User: A phenylalanine on one of the target's helices sits among the charged and polar residues of this site. The target is a Nocardia protein containing a resolvase/invertase-type recombinase catalytic domain.

Target sequence: MQYRRTAIGYLRTDVSGIARFHDESQIRTLATRLGYDFADMIVYDPKFGRPPLARLKAQATRLAAEAVIVPGPEHFESGRVPPSLVEKLDVITVTPETTYTRRTTPPSPELPQGRANGA

Starting minibinder: NKKFEDMSKEERIKELKKYRKEFKKYRKKKIKKYGKSKDKNDKRRLKELKKRAKEYEKAIKEEEKQ

Modelled complex:
């Protein structure tokens, strides 16, 4: 029996809107399909504070999470997957289904790197 | 392929009820795993899951009212 890697989820309520619970379900389903133990969902409401990148990183460390799963890159403040997050974790988007594999050396600043998750 | 916001009212209610069922199973597992933990972060997480369970019920009721 192989151990399962840990993943967490992240979404912004102001981006998901009425699809919030759909997005949460899609994240949990993707985590299961990819073989993760899904440990926590971080649901961020921007009216209650600063963008939570540091909080997301801290929670991932506490849970020994190896991946964060999001509905799409638009959930990040810049509209793209932050390079500093990919230095620490795999980042997986649901739509489009893409994996930004963890890299300890940042990629070239010209384009972020992403990899589609195949079936 | 259909986006959630493009679903009919009936389709959205059916999906929300499905998500509620999935969440109840998930929450039951977390209560089993962390329910006796004295760690403050685990306690906060379980309290958040209880609040979220109520949000699923509210979302379904709001769709049913429309």
């Amino acid at each position: 029996m192989q151990y399962r890697r840990t993943a967490i989820g992240y979404l912004r309520t102001d981006v998901s809107g009425i699809a919030r619970f759909h997005d949460e379900s899609q994240i949990r389903t993707l985590a299961t399909r990819l073989g993760y133990d899904f440990a926590d969902m971080i649901v961020y409401d921007p009216k209650f504070g600063r963008p939570p990148l540091a909080r997301l990183k801290a929670q991932a460390t506490r849970l020994a999470a190896e991946a964060v799963i999001v509905p799409g890159p638009e959930h990040f403040e810049s509209g793209r997957v932050p390079p500093s997050l990919v230095e620490k974790l795999d980042v997986i988007t649901v739509t489009p289904e893409t994996t930004y594999t963890r890299r300890t050396t940042p990629p070239s600043p010209e384009l972020p790197q992403g990899r589609a998750n195949g079936a | 392929n259909k986006k959630f916001e493009d679903m009919s009212k009936e389709e959205r209610i059916k999906e929300l009820k499905k998500y509620r069922k999935e969440f109840k199973k998930y929450r039951k597992k977390k209560i089993k795993k962390y329910g006796k933990s004295k760690d403050k972060n685990d306690k906060r997480r379980l309290k958040e899951l209880k609040k979220r369970a109520k949000e699923y019920e509210k979302a379904i009721k709001e769709e049913e009212k429309q």

How does the binder meet that ring?

Advisor: The ring is the target's Phe21, and both binder helices pack against it. A binder loop covers the target's Ile18, Ala19 and His22, while other binder residues reach a target loop running from Asp37 to Asp40. All structures and outcomes here are computed, not measured, with each design judged at its predicted interface. Each candidate is compared with the reference, the best design so far.

User: Binder Tyr56, on the second helix, packs against the target's Phe21 and hydrogen-bonds to Glu24. What does changing tyrosine 56 to tryptophan do?

Advisor: The candidate ranks far worse. No reliable pose emerges, so its contacts cannot be read. The larger ring may not fit where tyrosine does.

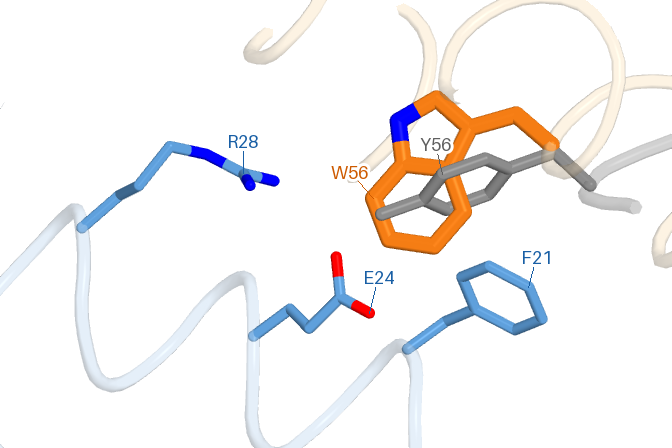
Tyrosine 56 to tryptophan, with the old side chain in gray, the new one in orange and the target's Phe21, Glu24 and Arg28 in blue. Only one of the repeated predictions is pictured each time, with dashes for its possible hydrogen bonds; the text follows the consensus of the predictions, so the two can differ.

User: On the first helix, binder Tyr19 lies against the target's Phe21, His22 and Ser25, with a hydrogen bond to His22. What about tyrosine 19 to leucine?

Advisor: Predicted affinity falls. Leucine still touches Phe21 and His22 but loses Ser25 and the hydrogen bond. Elsewhere, binder Arg45 gains the target's Ala39, while binder Tyr56 loses its bond to Glu24. The branched side chain may sit awkwardly here and disturb neighboring contacts.

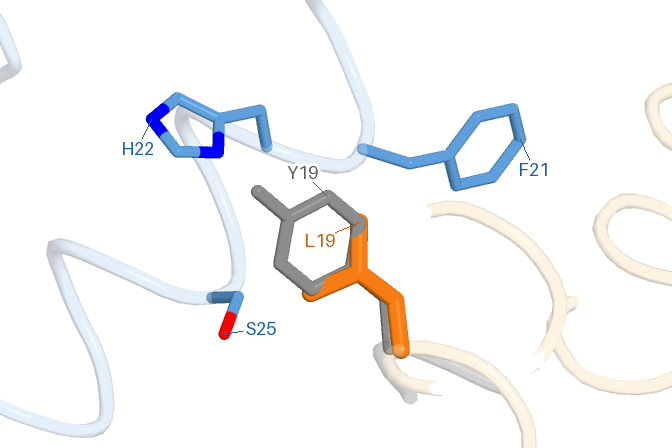
Tyrosine 19 to leucine, beside the target's Phe21, His22 and Ser25.

User: Phe4, in the binder's loop, rests on the target's Ile18, Ala19 and His22. How does phenylalanine 4 to leucine fare?

Advisor: It is predicted to bind far worse. Leucine only grazes Ile18, and the binder shifts. Its Tyr26 and Lys30 let go of the target's Phe38, and its Glu48 comes near the like-charged Asp40, although its Arg45 gains a salt bridge to Asp37. The phenyl ring probably anchors this end of the binder.

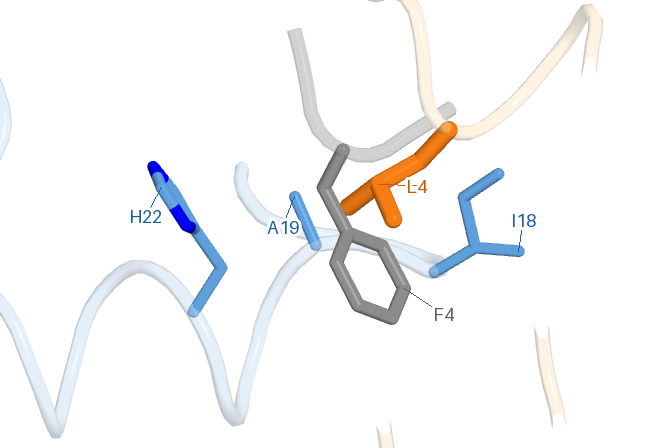
Phenylalanine 4 to leucine, with the target's Ile18, Ala19 and His22.

User: Binder Arg45, on the second helix, packs against the target's Asp40. What happens with arginine 45 to phenylalanine?

Advisor: This candidate ranks better and becomes the reference. Phenylalanine packs against the same Asp40, so the contacts alone do not explain the gain. Arginine makes no salt bridge there in the starting design, and a rigid ring may supply the packing without the cost of ordering a flexible, charged chain.

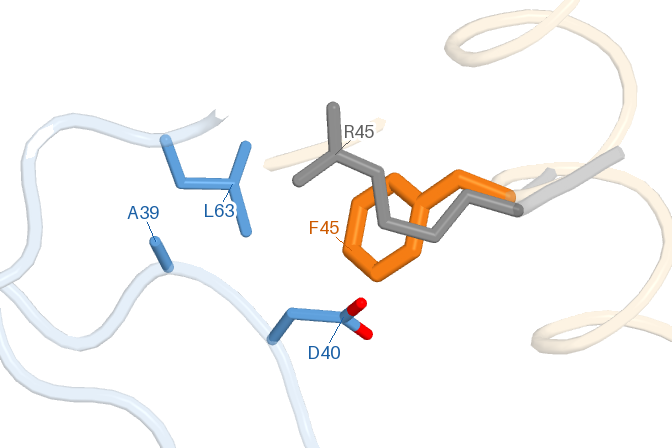
Arginine 45 to phenylalanine, near the target's Ala39, Asp40 and Leu63.

User: Binder Tyr26, on the first helix, contacts the target's Arg28 and Phe38. And tyrosine 26 to tryptophan?

Advisor: Predicted affinity rises, so Trp26 joins Phe45 in the reference. Tryptophan keeps those contacts, reaches the target's Asp40 and hydrogen-bonds to the backbone of Phe38. Binder Arg52 also trades an unfavorable approach to the target's Arg20 for a salt bridge with Asp40. The broad indole and its NH donor likely suit this spot, and the improved charge pairing may contribute.

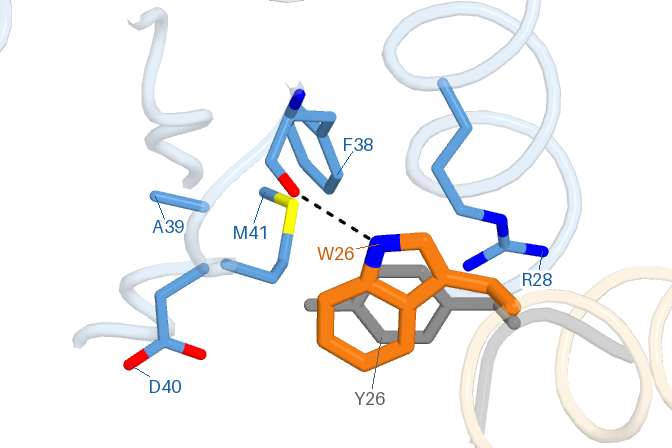
Tyrosine 26 to tryptophan, among the target's Arg28, Phe38, Ala39, Asp40 and Met41.

User: Binder Tyr19 still touches the target's Phe21, His22 and Ser25. What comes of tyrosine 19 to alanine?

Advisor: It ranks about the same, and the reference stays. The ring's contacts vanish, but the backbone at this position hydrogen-bonds to the target's Arg28, and binder Phe23 packs against that arginine. Binder Leu16 loses Phe21, and binder Glu22 loses a salt bridge it has with Arg28 in the reference. A small residue may allow a compensating rearrangement that leucine does not, though leucine's result comes from an earlier reference.

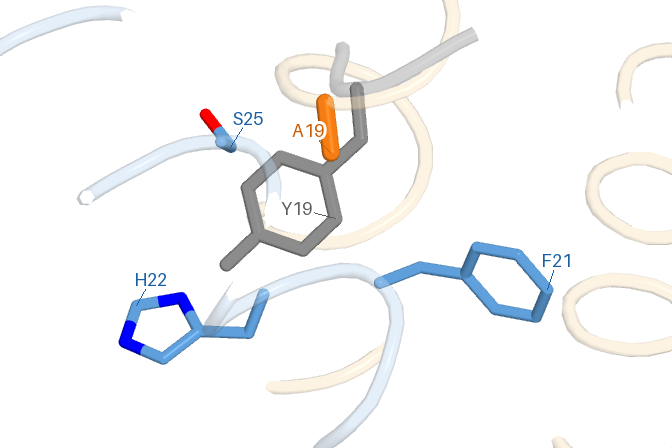
Tyrosine 19 to alanine, alongside the target's Phe21, His22 and Ser25.

User: Lys61, on the binder's second helix, has no lasting contact with the target. Does lysine 61 to glutamate matter?

Advisor: Predicted affinity is essentially unchanged, and the change is not kept. Glutamate makes no stable contact either, so the charge reversal is probably too remote to matter.

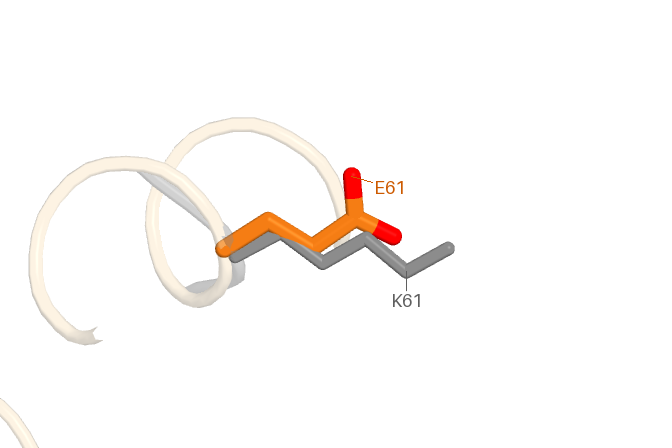
Lysine 61 to glutamate, with no target residue near enough to be drawn.

User: In this reference, binder Tyr56 packs on the target's Phe21 and hydrogen-bonds to both Glu24 and Arg28. What about tyrosine 56 to methionine?

Advisor: The candidate is predicted to bind far worse. Methionine keeps the Phe21 contact but neither bond. Binder Tyr19 leaves the target's His22 to bond with Glu24 and Arg28, and binder Leu16 loses Phe21. Hydrophobic contact alone seems insufficient at position 56, where tyrosine offers both a ring and a well-placed hydroxyl.

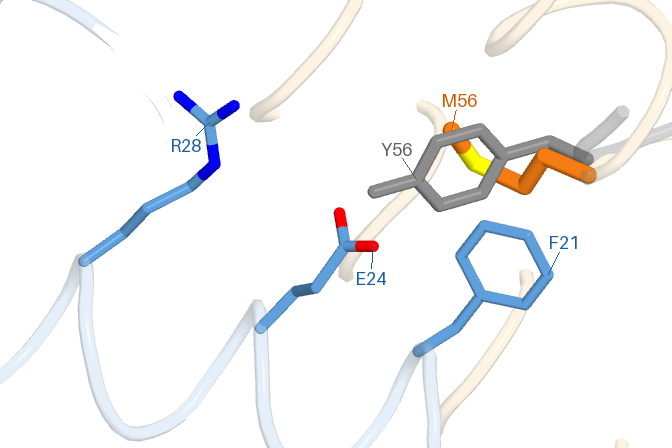
Tyrosine 56 to methionine, facing the target's Phe21, Glu24 and Arg28.

User: Glu5, in the binder's loop, leans on the target's Ile18. How does glutamate 5 to methionine compare?

Advisor: It ranks about level with the reference, which stands. Methionine touches Ile18 too, suggesting that this contact depends little on charge.

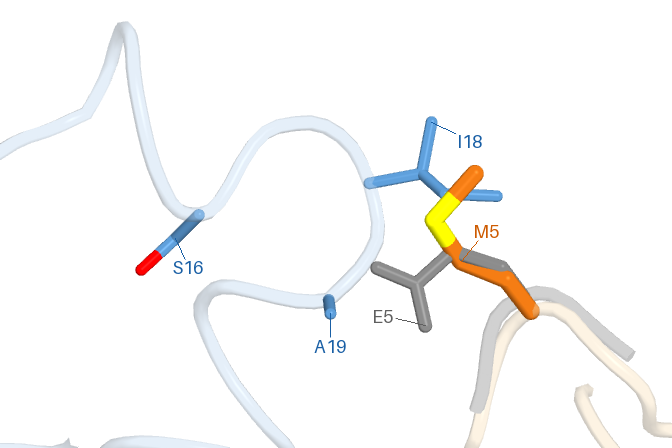
Glutamate 5 to methionine, near the target's Ser16, Ile18 and Ala19.

User: Binder Lys30, on the first helix, forms a salt bridge with the target's Asp37 and a hydrogen bond to the Phe38 backbone. What does lysine 30 to glutamine do?

Advisor: Predicted affinity holds roughly steady, so lysine stays. Glutamine loses both interactions and only brushes the target's Phe38 and Ala39. Those bonds may be worth little overall, as is common where water competes for polar groups.

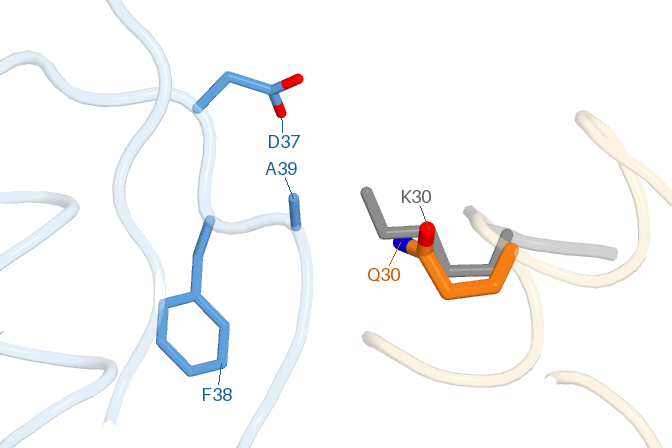
Lysine 30 to glutamine, beside the target's Asp37, Phe38 and Ala39.

User: From that same lysine, paired with the target's Asp37 and Phe38, what about lysine 30 to glutamate?

Advisor: Predicted affinity falls sharply. Glutamate finds no lasting contact, and the pose moves. Binder Trp26 and Arg52 lose the target's Asp40, Arg52 again approaches the target's Arg20, and binder Glu22 loses its salt bridge to Arg28. Since neutral glutamine is tolerated, repulsion from this acidic target loop is the likely cause.

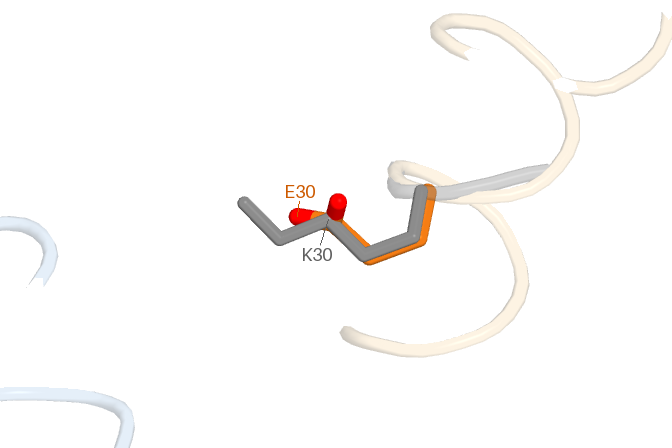
Lysine 30 to glutamate, with the old binder laid onto the new pose and no target residue close enough to be drawn.

User: Back at binder Phe4, which covers the target's Ile18, Ala19 and His22, how does phenylalanine 4 to tryptophan fare?

Advisor: It ranks far worse. Tryptophan packs on Ile18 and Ala19 and hydrogen-bonds to the Ile18 backbone, but loses His22. Binder Glu5 comes off Ile18, while binder Asn41 picks up the target's Arg62. Leucine also loses His22, so this patch seems to favor phenylalanine's particular size and shape.

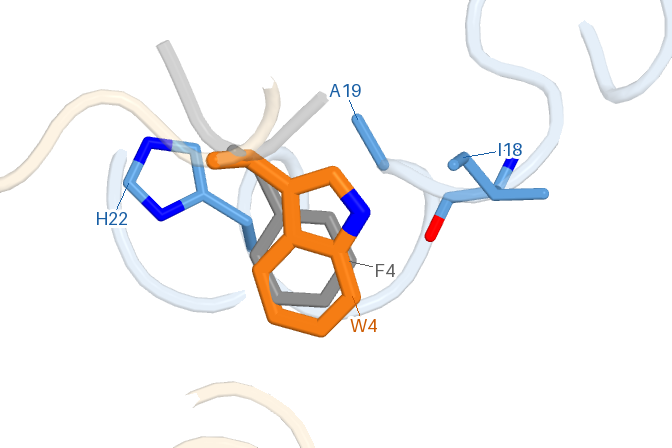
Phenylalanine 4 to tryptophan, against the target's Ile18, Ala19 and His22.

User: With Trp26 and Phe45 in the binder, its Tyr56 meets the target's Phe21, Glu24 and Arg28. What does tyrosine 56 to tryptophan do in this setting?

Advisor: It is predicted to bind far worse here as well. This time there is a pose to read: tryptophan packs against Phe21 and Glu24 without either hydrogen bond, and binder Glu22 loses its salt bridge to Arg28. Extra aromatic surface apparently cannot replace the hydroxyl.

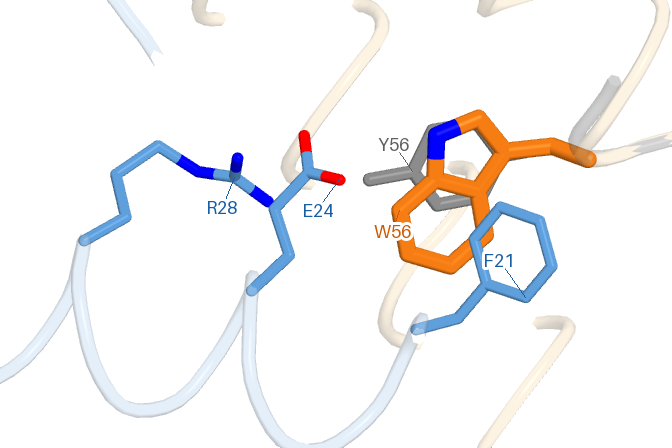
Tyrosine 56 to tryptophan, next to the target's Phe21, Glu24 and Arg28.

User: Binder Leu16, on the first helix, packs against the target's Phe21. What about leucine 16 to methionine?

Advisor: Predicted affinity drops steeply. Methionine hardly reaches Phe21. Leucine's compact branch may fit better than a flexible chain, but the weakened contact is not a full explanation, since the Ala19 candidate loses it without an overall penalty.

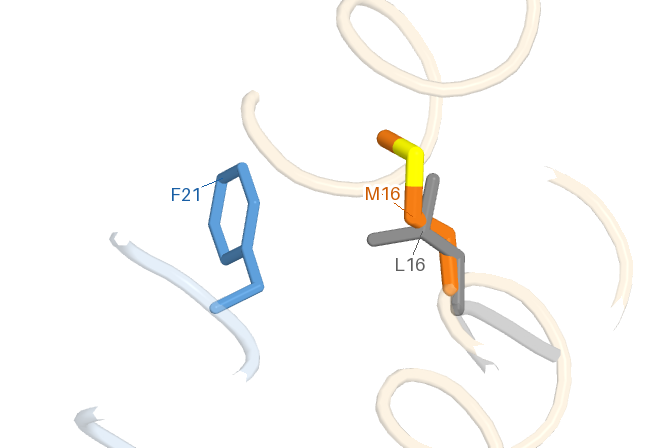
Leucine 16 to methionine, by the target's Phe21.

User: Binder Tyr19 spans the target's Phe21, His22 and Ser25. What follows from tyrosine 19 to tryptophan?

Advisor: The candidate ranks far worse and yields no dependable pose. With alanine tolerated and leucine unfavorable, a plausible reading is that this position can do without a large side chain but penalizes one of the wrong shape.

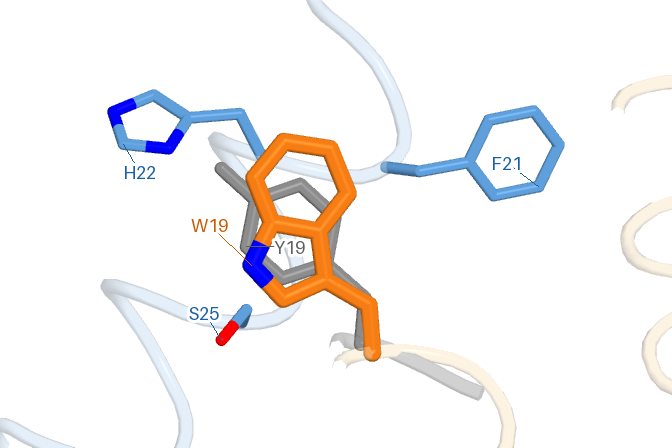
Tyrosine 19 to tryptophan, with the target's Phe21, His22 and Ser25.

User: Binder Tyr56 bonds to the target's Glu24 and Arg28 while touching Phe21. How about tyrosine 56 to arginine?

Advisor: It is predicted to bind far worse, and its placement is too uncertain to interpret. Arginine could in principle pair with Glu24, but it would also bring positive charge near Arg28. Like methionine and tryptophan, it lacks a hydroxyl that can both donate and accept hydrogen bonds.

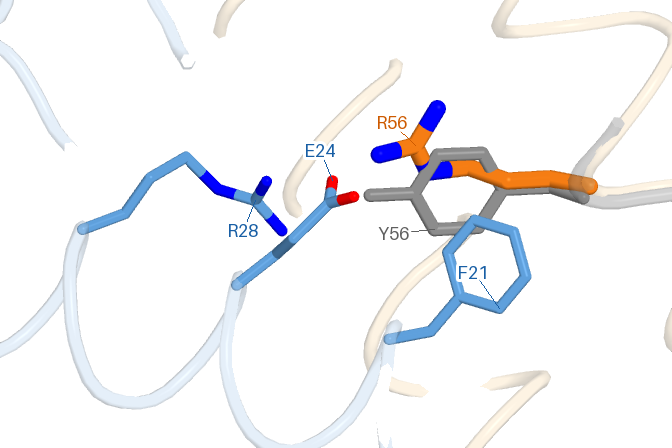
Tyrosine 56 to arginine, laid onto the earlier design's pose beside the target's Phe21, Glu24 and Arg28.

User: Binder Glu22, on the first helix, hydrogen-bonds to the target's Ser25 and forms a salt bridge with Arg28. What does glutamate 22 to methionine do?

Advisor: The ranking barely moves, and glutamate stays. Methionine only skims the target's Ser25, Arg28 and Thr29, while binder Phe23 gains contact with Arg28. That packing may offset the lost polar bonds.

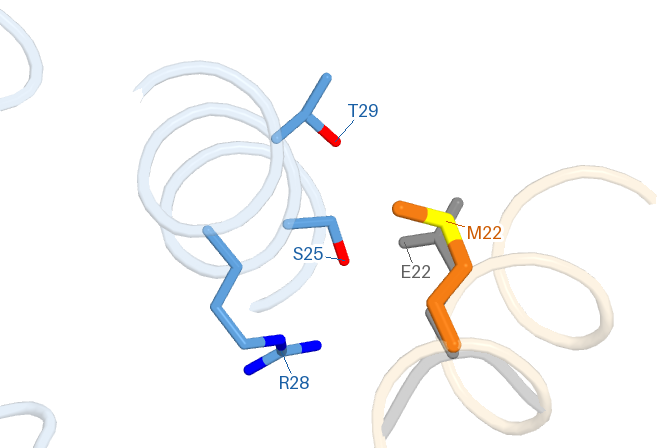
Glutamate 22 to methionine, near the target's Ser25, Arg28 and Thr29.

User: Binder Phe45 rests against the target's Asp40. What about phenylalanine 45 to tyrosine?

Advisor: Predicted affinity falls, although tyrosine keeps that contact and adds a hydrogen bond to the backbone of the target's Ala39. The new bond may not repay the cost of stripping water from the hydroxyl. That would fit nonpolar phenylalanine also outranking arginine here.

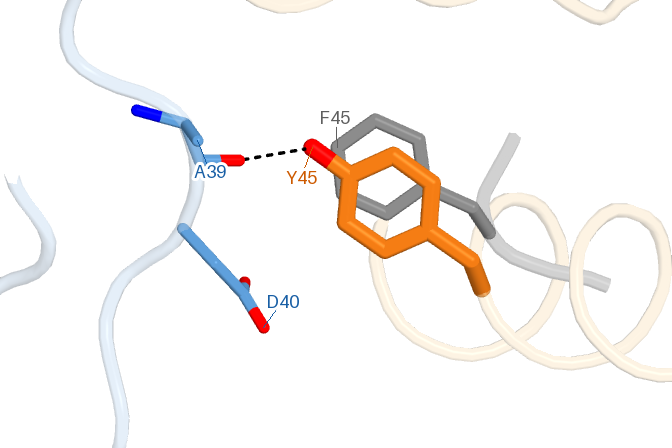
Phenylalanine 45 to tyrosine, beside the target's Ala39 and Asp40.

User: Which design comes out best overall?

Advisor: The one carrying arginine 45 to phenylalanine and tyrosine 26 to tryptophan. It ranks far better than the starting design, and its interface is predicted with confidence.

Final sequence: NKKFEDMSKEERIKELKKYRKEFKKWRKKKIKKYGKSKDKNDKRFLKELKKRAKEYEKAIKEEEKQ

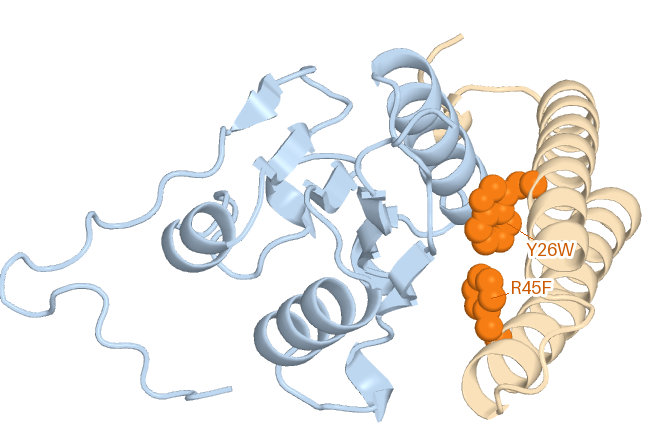
The whole final complex, with the target in pale blue, the binder in pale orange and the side chains that differ from the start as orange spheres.

User: What does this target want from a binder?

Advisor: The predictions favor closely fitted side chains in three areas. Around the target's Phe21, they favor binder Leu16 and Tyr56, whose hydroxyl reaches Glu24 and Arg28. Over the target's Ile18, Ala19 and His22, they favor phenylalanine at binder position 4. Along the target's loop from Asp37 to Asp40, they favor tryptophan at binder position 26 and a nonpolar phenyl ring at 45, with binder Arg52 pairing with Asp40.

Binder positions 5, 22 and 61 tolerate the changes tried, position 19 accepts tyrosine or alanine, and position 30 accepts lysine or glutamine. The predictions argue against negative charge at 30, leucine or tryptophan at 4 or 19, methionine at 16, tyrosine at 45, and tryptophan, methionine or arginine at 56. Added bulk or an extra hydrogen bond appears to help only where the whole side chain fits.